# Side-chain swaps in a minibinder against ferredoxin

Ferredoxin target: MEQNFNVTIRLNGKTQTFSCSSDQTIISGAESAGIELPSSCCAGLCTTCAARLSEGKIDQPDAMGIKPELQDEGYVLLCVAYPRSDLSIEAGQEDALYEAQFGQYQK

Starting binder: GRSLSASSLRRFLDILRDAYDDMFRFYSEIIERAAEEGDPRRFRRVVRAAVKEFEKNFRRFVERRLELELRQ

Predicted starting complex, target first:
Amino acid sequence: MEQNFNVTIRLNGKTQTFSCSSDQTIISGAESAGIELPSSCCAGLCTTCAARLSEGKIDQPDAMGIKPELQDEGYVLLCVAYPRSDLSIEAGQEDALYEAQFGQYQK
Amino acid sequence: GRSLSASSLRRFLDILRDAYDDMFRFYSEIIERAAEEGDPRRFRRVVRAAVKEFEKNFRRFVERRLELELRQ
């Protein structure tokens, strides 16, 4: 059954809250609320929409661009993630995700 | 700026190879999973996107690593 959740998003020091349906991606919910977030291809491979979940639960079966262990650490691709509770999210995390996935090979 | 010593250059290239290998493995596994799904249109899209992401991330890695090497 469809539900609506409150999503709190931080980006560039600004905090915004919007309502997002469990049947829509977080990026789509933000766009419907007039909130601009980093996004690009929305196919689950591009990491432009990368974010970090600090509270709540999501479902992102198509998030191919995030290694599984980093998904466990709360990394989210907002373009393919669906809310499953009220959420608290730090957006604009593409560089942080890149460093977490590939930075360890700079020994 | 100065050029790299032979040992610093060797280390730089080794670091690039390690990053390349990890990225290649990551994107190759994604392509393999898409192939198993048996949908040719989706497979084509996944391959194109994976190559594009690989190119972006490796270029970013090389550029940042080179900047670090020349600053030392």
């Amino acid at each position: 059954m469809e539900q609506n959740f409150n999503v709190t998003i931080r980006l560039n020091g600004k905090t915004q809250t919007f309502s997002c349906s469990s049947d829509q991606t977080i990026i789509s919910g933000a766009e419907s609320a007039g909130i601009e977030l980093p996004s690009s291809c929305c196919a689950g491979l591009c990491t432009t929409c990368a974010a970090r979940l600090s509270e709540g639960k999501i479902d992102q079966p198509d998030a191919m661009g995030i290694k599984p262990e980093l998904q466990d650490e709360g990394y989210v691709l907002l373009c393919v993630a669906y809310p499953r509770s009220d959420l608290s999210i730090e957006a604009g995390q593409e560089d942080a995700l890149y460093e977490a996935q590939f930075g360890q090979y700079q020994k | 700026g100065r050029s790299l010593s032979a040992s610093s250059l060797r280390r730089f290239l080794d670091i690039l190879r390690d990053a390349y290998d990890d990225m290649f493995r990551f994107y190759s596994e994604i392509i393999e999973r898409a192939a198993e799904e048996g949908d040719p249109r989706r497979f084509r899209r996944v391959v194109r996107a994976a190559v594009k992401e690989f190119e972006k991330n490796f270029r970013r890695f090389v550029e940042r690593r080179l900047e670090l090497e020349l600053r030392q």

All structures and binding effects described here are computed predictions, with no experimental measurements behind them.

## The contact faces of the two helices

The first mutant combines I15Y, D22V and F26M in the binder's helix 1, and its predicted interaction with the target suffers. Y15 reaches target Y105, Q106 and K107, but V22 gives up a salt bridge to target K67. Where F26 lies against target G65, I66 and K67, M26 meets G65 and F102, and binder Y27 leaves target L45. No single swap can be blamed. The starting design remains the parent sequence, the best so far and the basis for the next mutant.

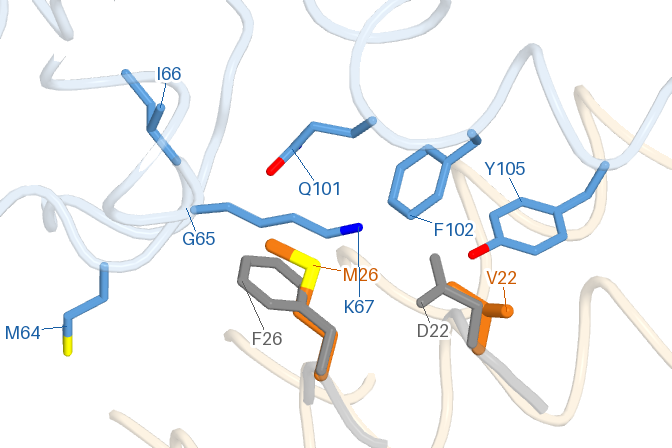
F26M and D22V near target G65, I66, K67, F102 and Y105, with old side chains gray, new ones orange and target residues blue. Dashes in these pictures mark polar contacts in a single prediction; the description keeps to bonds found in a majority of the models.

I'd call I15V neutral for predicted binding. Isoleucine only grazes target Y105, whereas valine rests against it, and binder R65 gains a hydrogen bond to that tyrosine's backbone. These additions bring no clear advantage, so the swap is not kept.

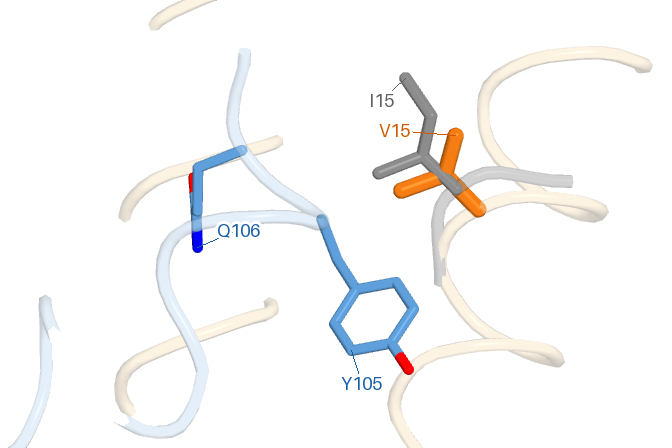
I15V beside target Y105 and Q106.

As a variant of the parent sequence, D22Y/M23L/A50K is predicted to be a far weaker binder. In the parent, D22 pairs with target K67, M23 meets target F102 and A50 brushes target L45. The mutant cannot be placed reliably on the target, so its contacts offer no explanation.

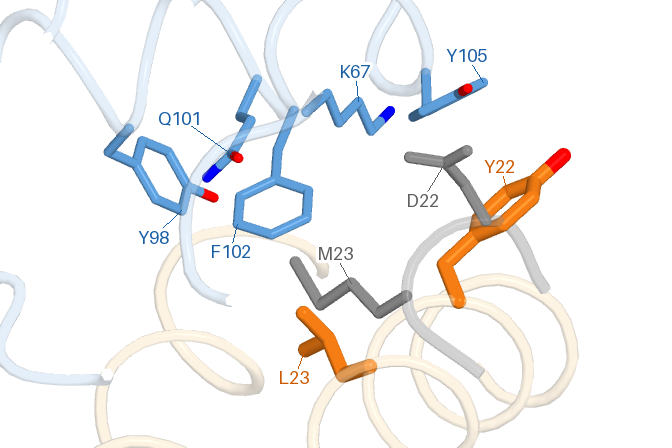
D22Y and M23L near target K67, F102 and Y105.

In the F26W/K56S mutant, the binder's modelled hold is far weaker. The swaps enlarge the ring facing the target's G65–K67 loop and remove the charge that pairs with target E94. Either could be costly, but no dependable bound structure emerges to distinguish them.

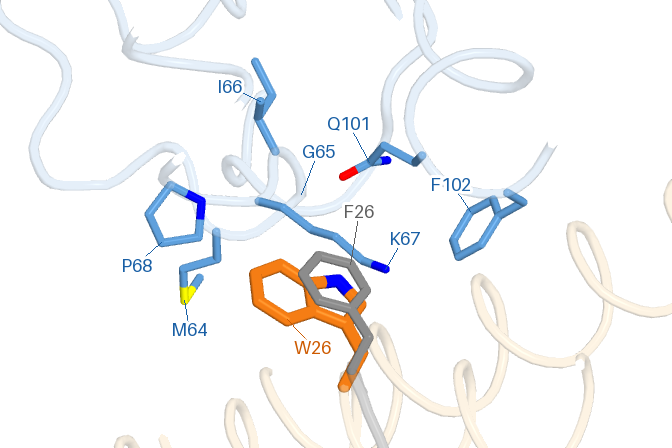
F26W with target M64 through P68, Q101 and F102.

Per the model, A50W in helix 2 probably lowers affinity sharply. Tryptophan makes no more contact with target L45 than alanine does, while binder Y27 and N57 lose their packing on target L45 and F102, respectively. The added bulk may disturb how both helices sit.

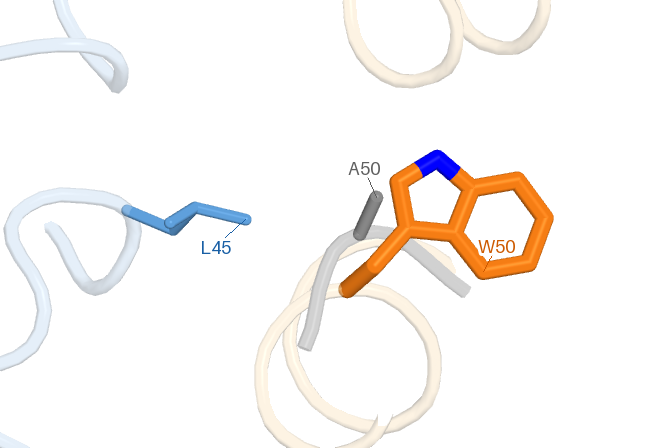
A50W beside target L45.

## The target's tail and its G65–K67 loop

With R48E and L68R, both in helix 2, the predicted interaction benefits. Position 48 has no lasting target contact before or after. L68 has none either, but the long, polar R68 donates a hydrogen bond to the backbone of Q106 in the target's C-terminal tail. That bond is a plausible contributor, although neither swap is tested alone. Both enter the parent sequence.

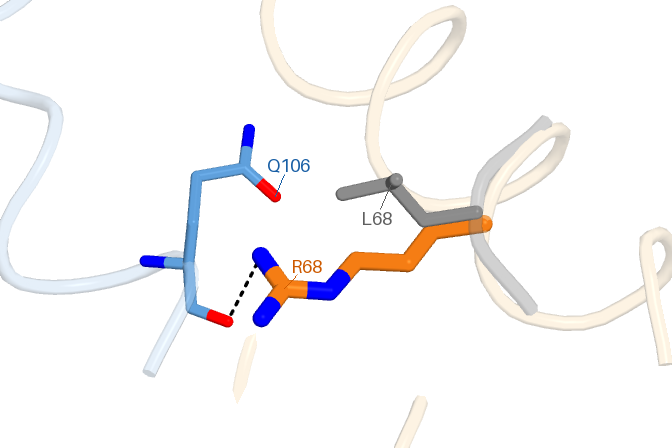
L68R beside target Q106.

I'd call F26L a heavy loser for predicted binding. Phenylalanine lies along target G65, I66 and K67, whereas leucine only skims M64, K67, Q101 and F102. Binder Y27 also loses target L45. This lone swap suggests that hydrophobicity is not enough: a flat ring of the right size may fit best where glycine leaves the loop's backbone accessible.

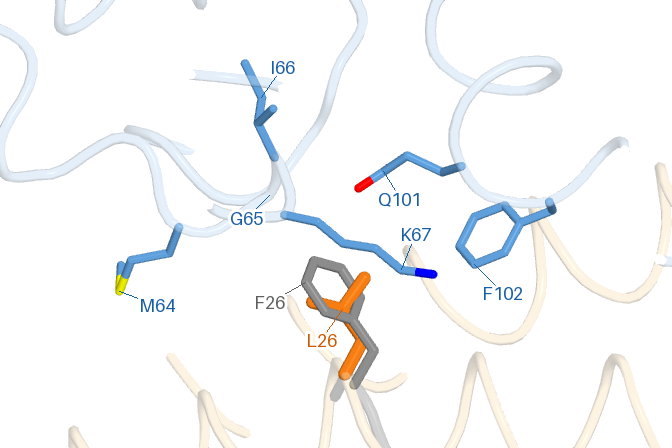
F26L with target M64 through K67, Q101 and F102.

The R65Q mutant is expected to be a stronger binder than the parent sequence. Arginine, late in helix 2, leans on target Q106 and hydrogen-bonds to its backbone. Glutamine bonds to the backbone of target K107 instead, while binder R68 trades its bond to Q106 for packing. A shorter, neutral amide may suit a tail ending in lysine. The swap is carried forward.

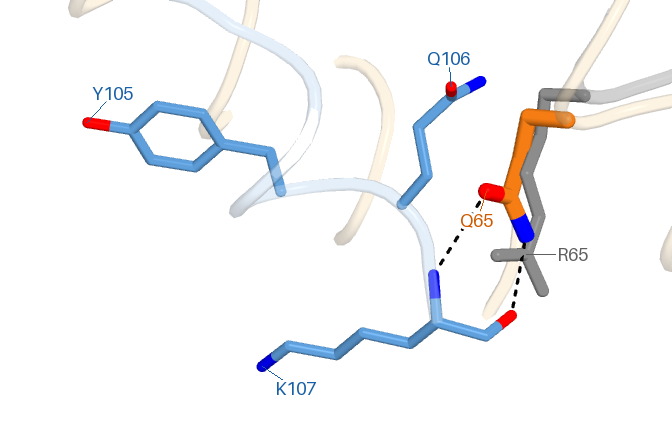
R65Q near target Y105, Q106 and K107.

In the I15S mutant, the computed hold on the target is essentially unchanged. Serine replaces faint contacts with target Y105 and K107 with a hydrogen bond to the Y105 backbone, but binder Q65 loses its bond to K107. Gain and loss may cancel, and I15 stays.

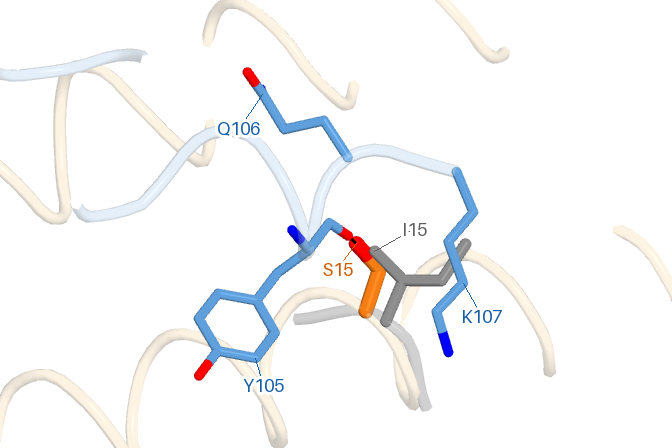
I15S near target Y105, Q106 and K107.

## Along the target's acidic and aromatic helix

Per the model, E29D, E32L and R64E together probably boost affinity. Binder positions 29 and 32 make no persistent target contact in either form. R64 forms salt bridges with target D95 and E99 and rests on Y98, whereas E64 puts a negative charge near E99. Binder R60 also loses its bridge to target E94, and binder F61 a backbone hydrogen bond to target Q106. These contacts do not explain the gain. All three swaps join the parent sequence.

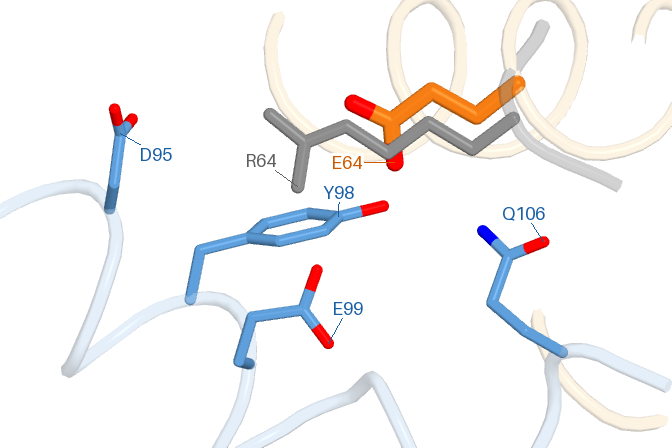
R64E with target D95, Y98, E99 and Q106.

With I15V, R60M and F61I, the predicted interaction suffers badly. Position 15 moves from target K107 to Y105 and Q106. M60 still meets target Y98 but cannot keep arginine's salt bridge to D95. I61 packs against target Y98 and F102, where phenylalanine reaches Y105 and Q106. Since I15V alone is neutral in an earlier parent, suspicion falls on the two helix 2 swaps.

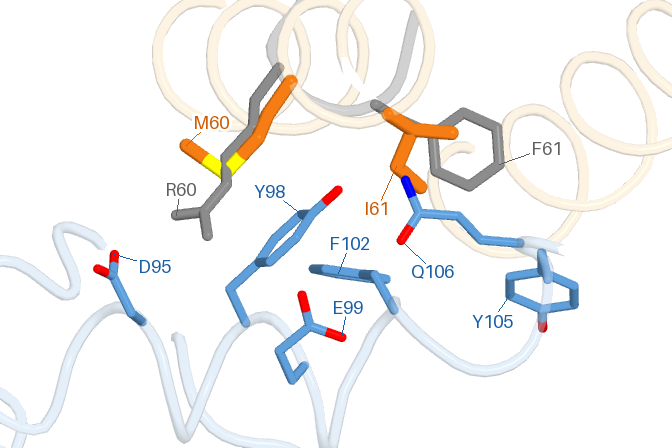
F61I and R60M near target D95, Y98, F102, Y105 and Q106.

I'd call D14E/I15S/R71A neutral for modelled binding. Binder positions 14 and 71 have no regular partner on the target before or after. Serine again bonds to the backbone of target Y105, replacing isoleucine's packing on K107. Position 15 appears tolerant, and the parent sequence stands.

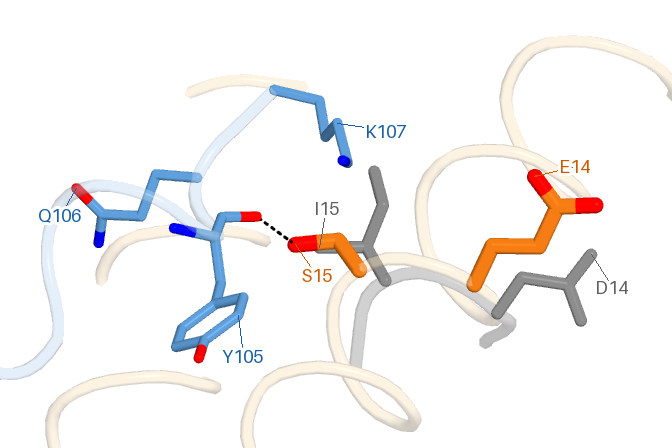
I15S and D14E with target Y105, Q106 and K107.

As a variant of the parent sequence, D14E/D22G is predicted to bind about equally well. Position 14 remains uninvolved. Glycine loses the salt bridge to target K67 and the hydrogen bond to Y105, and binder D18 also leaves Y105. New contacts may compensate: binder F26 reaches target F102, and binder R68 bonds to the target's K107 backbone. Neither swap is kept.

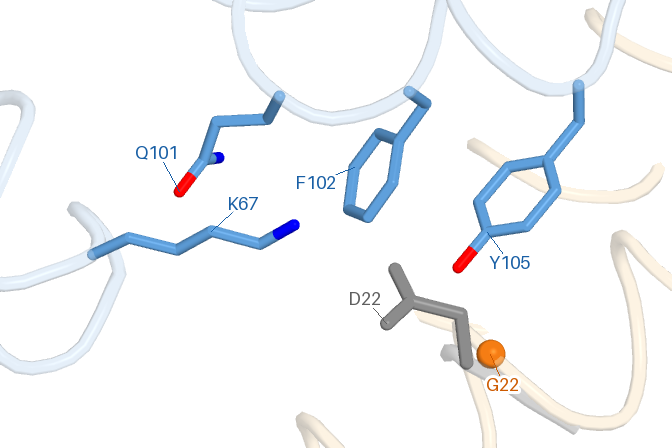
D22G with target K67, Q101, F102 and Y105.

In the A19G/K56H mutant, the predicted hold is weaker. Removing alanine's methyl group leaves position 19 scarcely touching target Y105, and the shorter, mostly neutral histidine loses lysine's bridge to target E94. Binder contacts with the target's tail also shift from K107 toward Q106. Either swap could account for the decline.

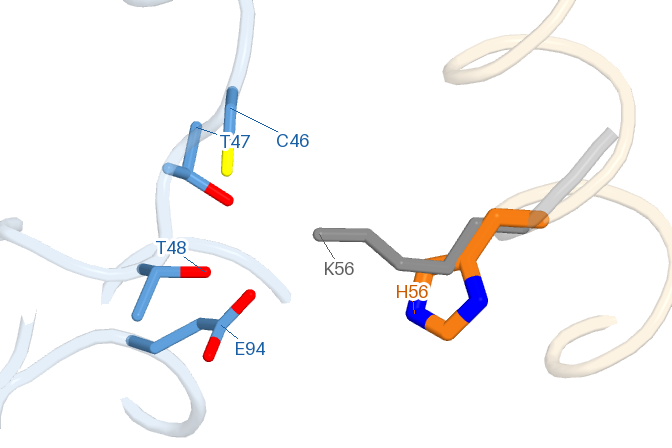
K56H with target C46, T47, T48 and E94.

Per the model, D22G alone probably leaves affinity about the same. Aspartate's links to target K67 and Y105 again vanish, as does binder D18's contact with Y105, while binder F26 gains target F102. The salt bridge thus appears dispensable in this parent, however convincing it looks in a structure. With nothing gained, D22 stays.

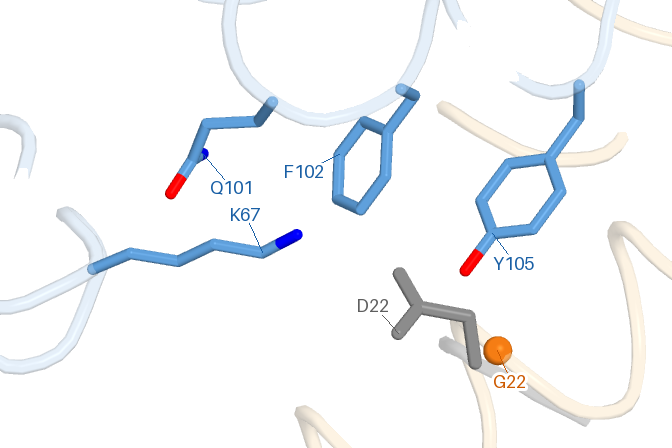
D22G near target K67, Q101, F102 and Y105.

## Around target F102, L45 and M64

With M23W, A50L and K56P, the computed interaction suffers greatly. W23 extends methionine's contact with target F102 to K67 and Q101, and L50 settles against target L45, which alanine only brushes. Yet the salt bridges from binder positions 22 and 56 disappear, and proline is liable to distort helix 2. Extra packing is no guarantee of a better design, though the individual effects remain unresolved.

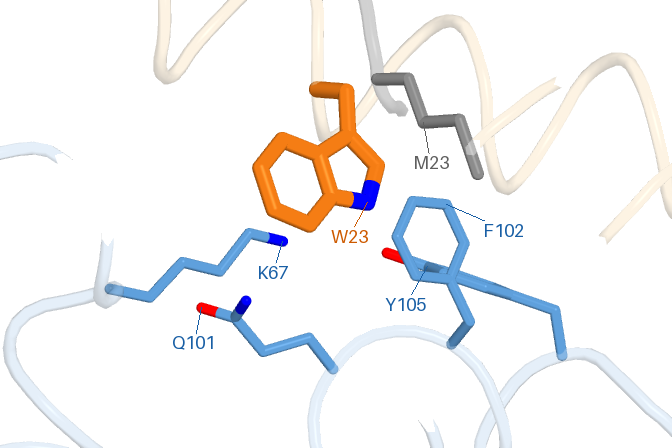
M23W with target K67, Q101, F102 and Y105.

I'd call A34V/E36R neutral for predicted binding. Neither original residue, late in helix 1, consistently meets the target. V34 just reaches target M64, and R36 remains free. Binder R42 gains a salt bridge to target D62 without evident benefit, and the parent sequence is retained.

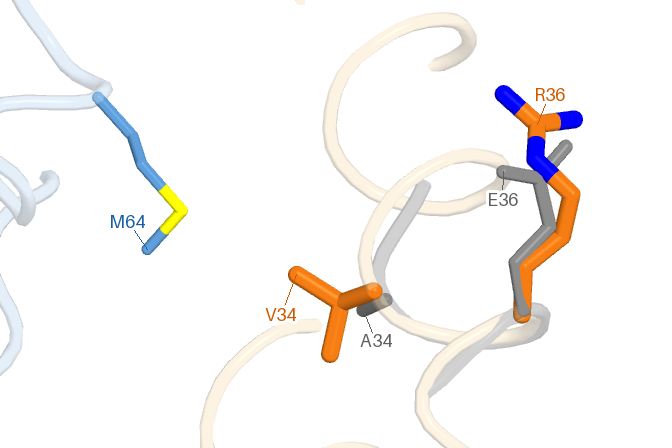
A34V and E36R with target M64.

The I30F/K56M mutant is expected to be a much weaker binder than the parent sequence. F30 meets target L45 and M64, as isoleucine does, but binder Y27 loses L45, and the uncharged M56 cannot pair with target E94. Crowding by the ring, the missing charge or both may be responsible.

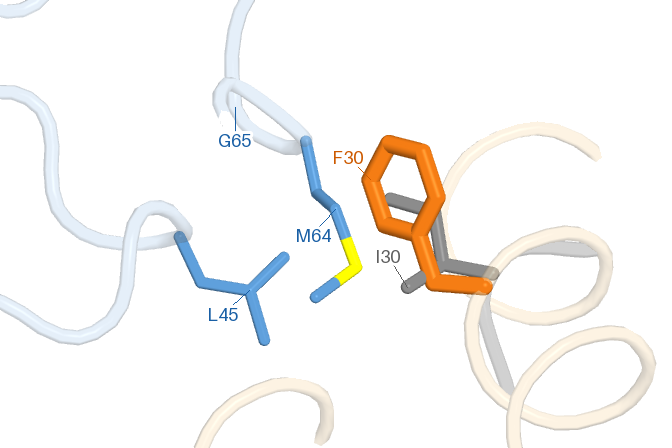
I30F beside target L45, M64 and G65.

## The interface as a whole

The best design carries E29D, E32L, R48E, R64E, R65Q and L68R, and is predicted to bind far better than the starting one.

Final binder: GRSLSASSLRRFLDILRDAYDDMFRFYSDIILRAAEEGDPRRFRRVVEAAVKEFEKNFRRFVEEQLERELRQ

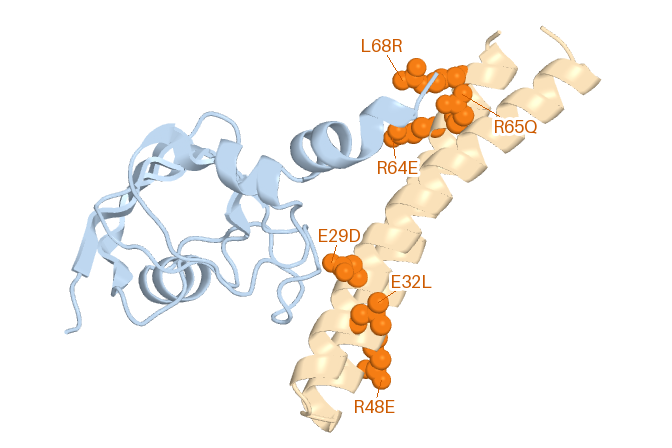
The final complex, with the target pale blue, the binder pale orange and side chains that differ from the start as orange spheres.

The predictions favor preserving the central packing. The clearest requirement is phenylalanine at binder position 26, against the target's G65–K67 loop: leucine fares poorly alone, as do methionine and tryptophan alongside other swaps. Binder Y27, I30, A49 and E53 surround target L45, and every mutant seen to lose the Y27 contact does worse. Nearby position 50 seems best kept small.

Along the target's helix, the predictions favor binder A19 and an aromatic F61 against Y105, binder M23 and N57 against F102, and positive side chains at 56 and 60 facing E94 and D95. This support comes from contacts and combined swaps, so it is less certain. At the edge, glutamine at 65, which can bond to the backbone of the target's tail, is the one swap favored on its own, and arginine at 68 may help too. Binder positions 15 and 22 tolerate smaller residues.

The changes to avoid are replacing F26, adding bulk at 50 and, more tentatively, placing large rings at 23 or 30, replacing F61 or removing the positive charge at 56 or 60.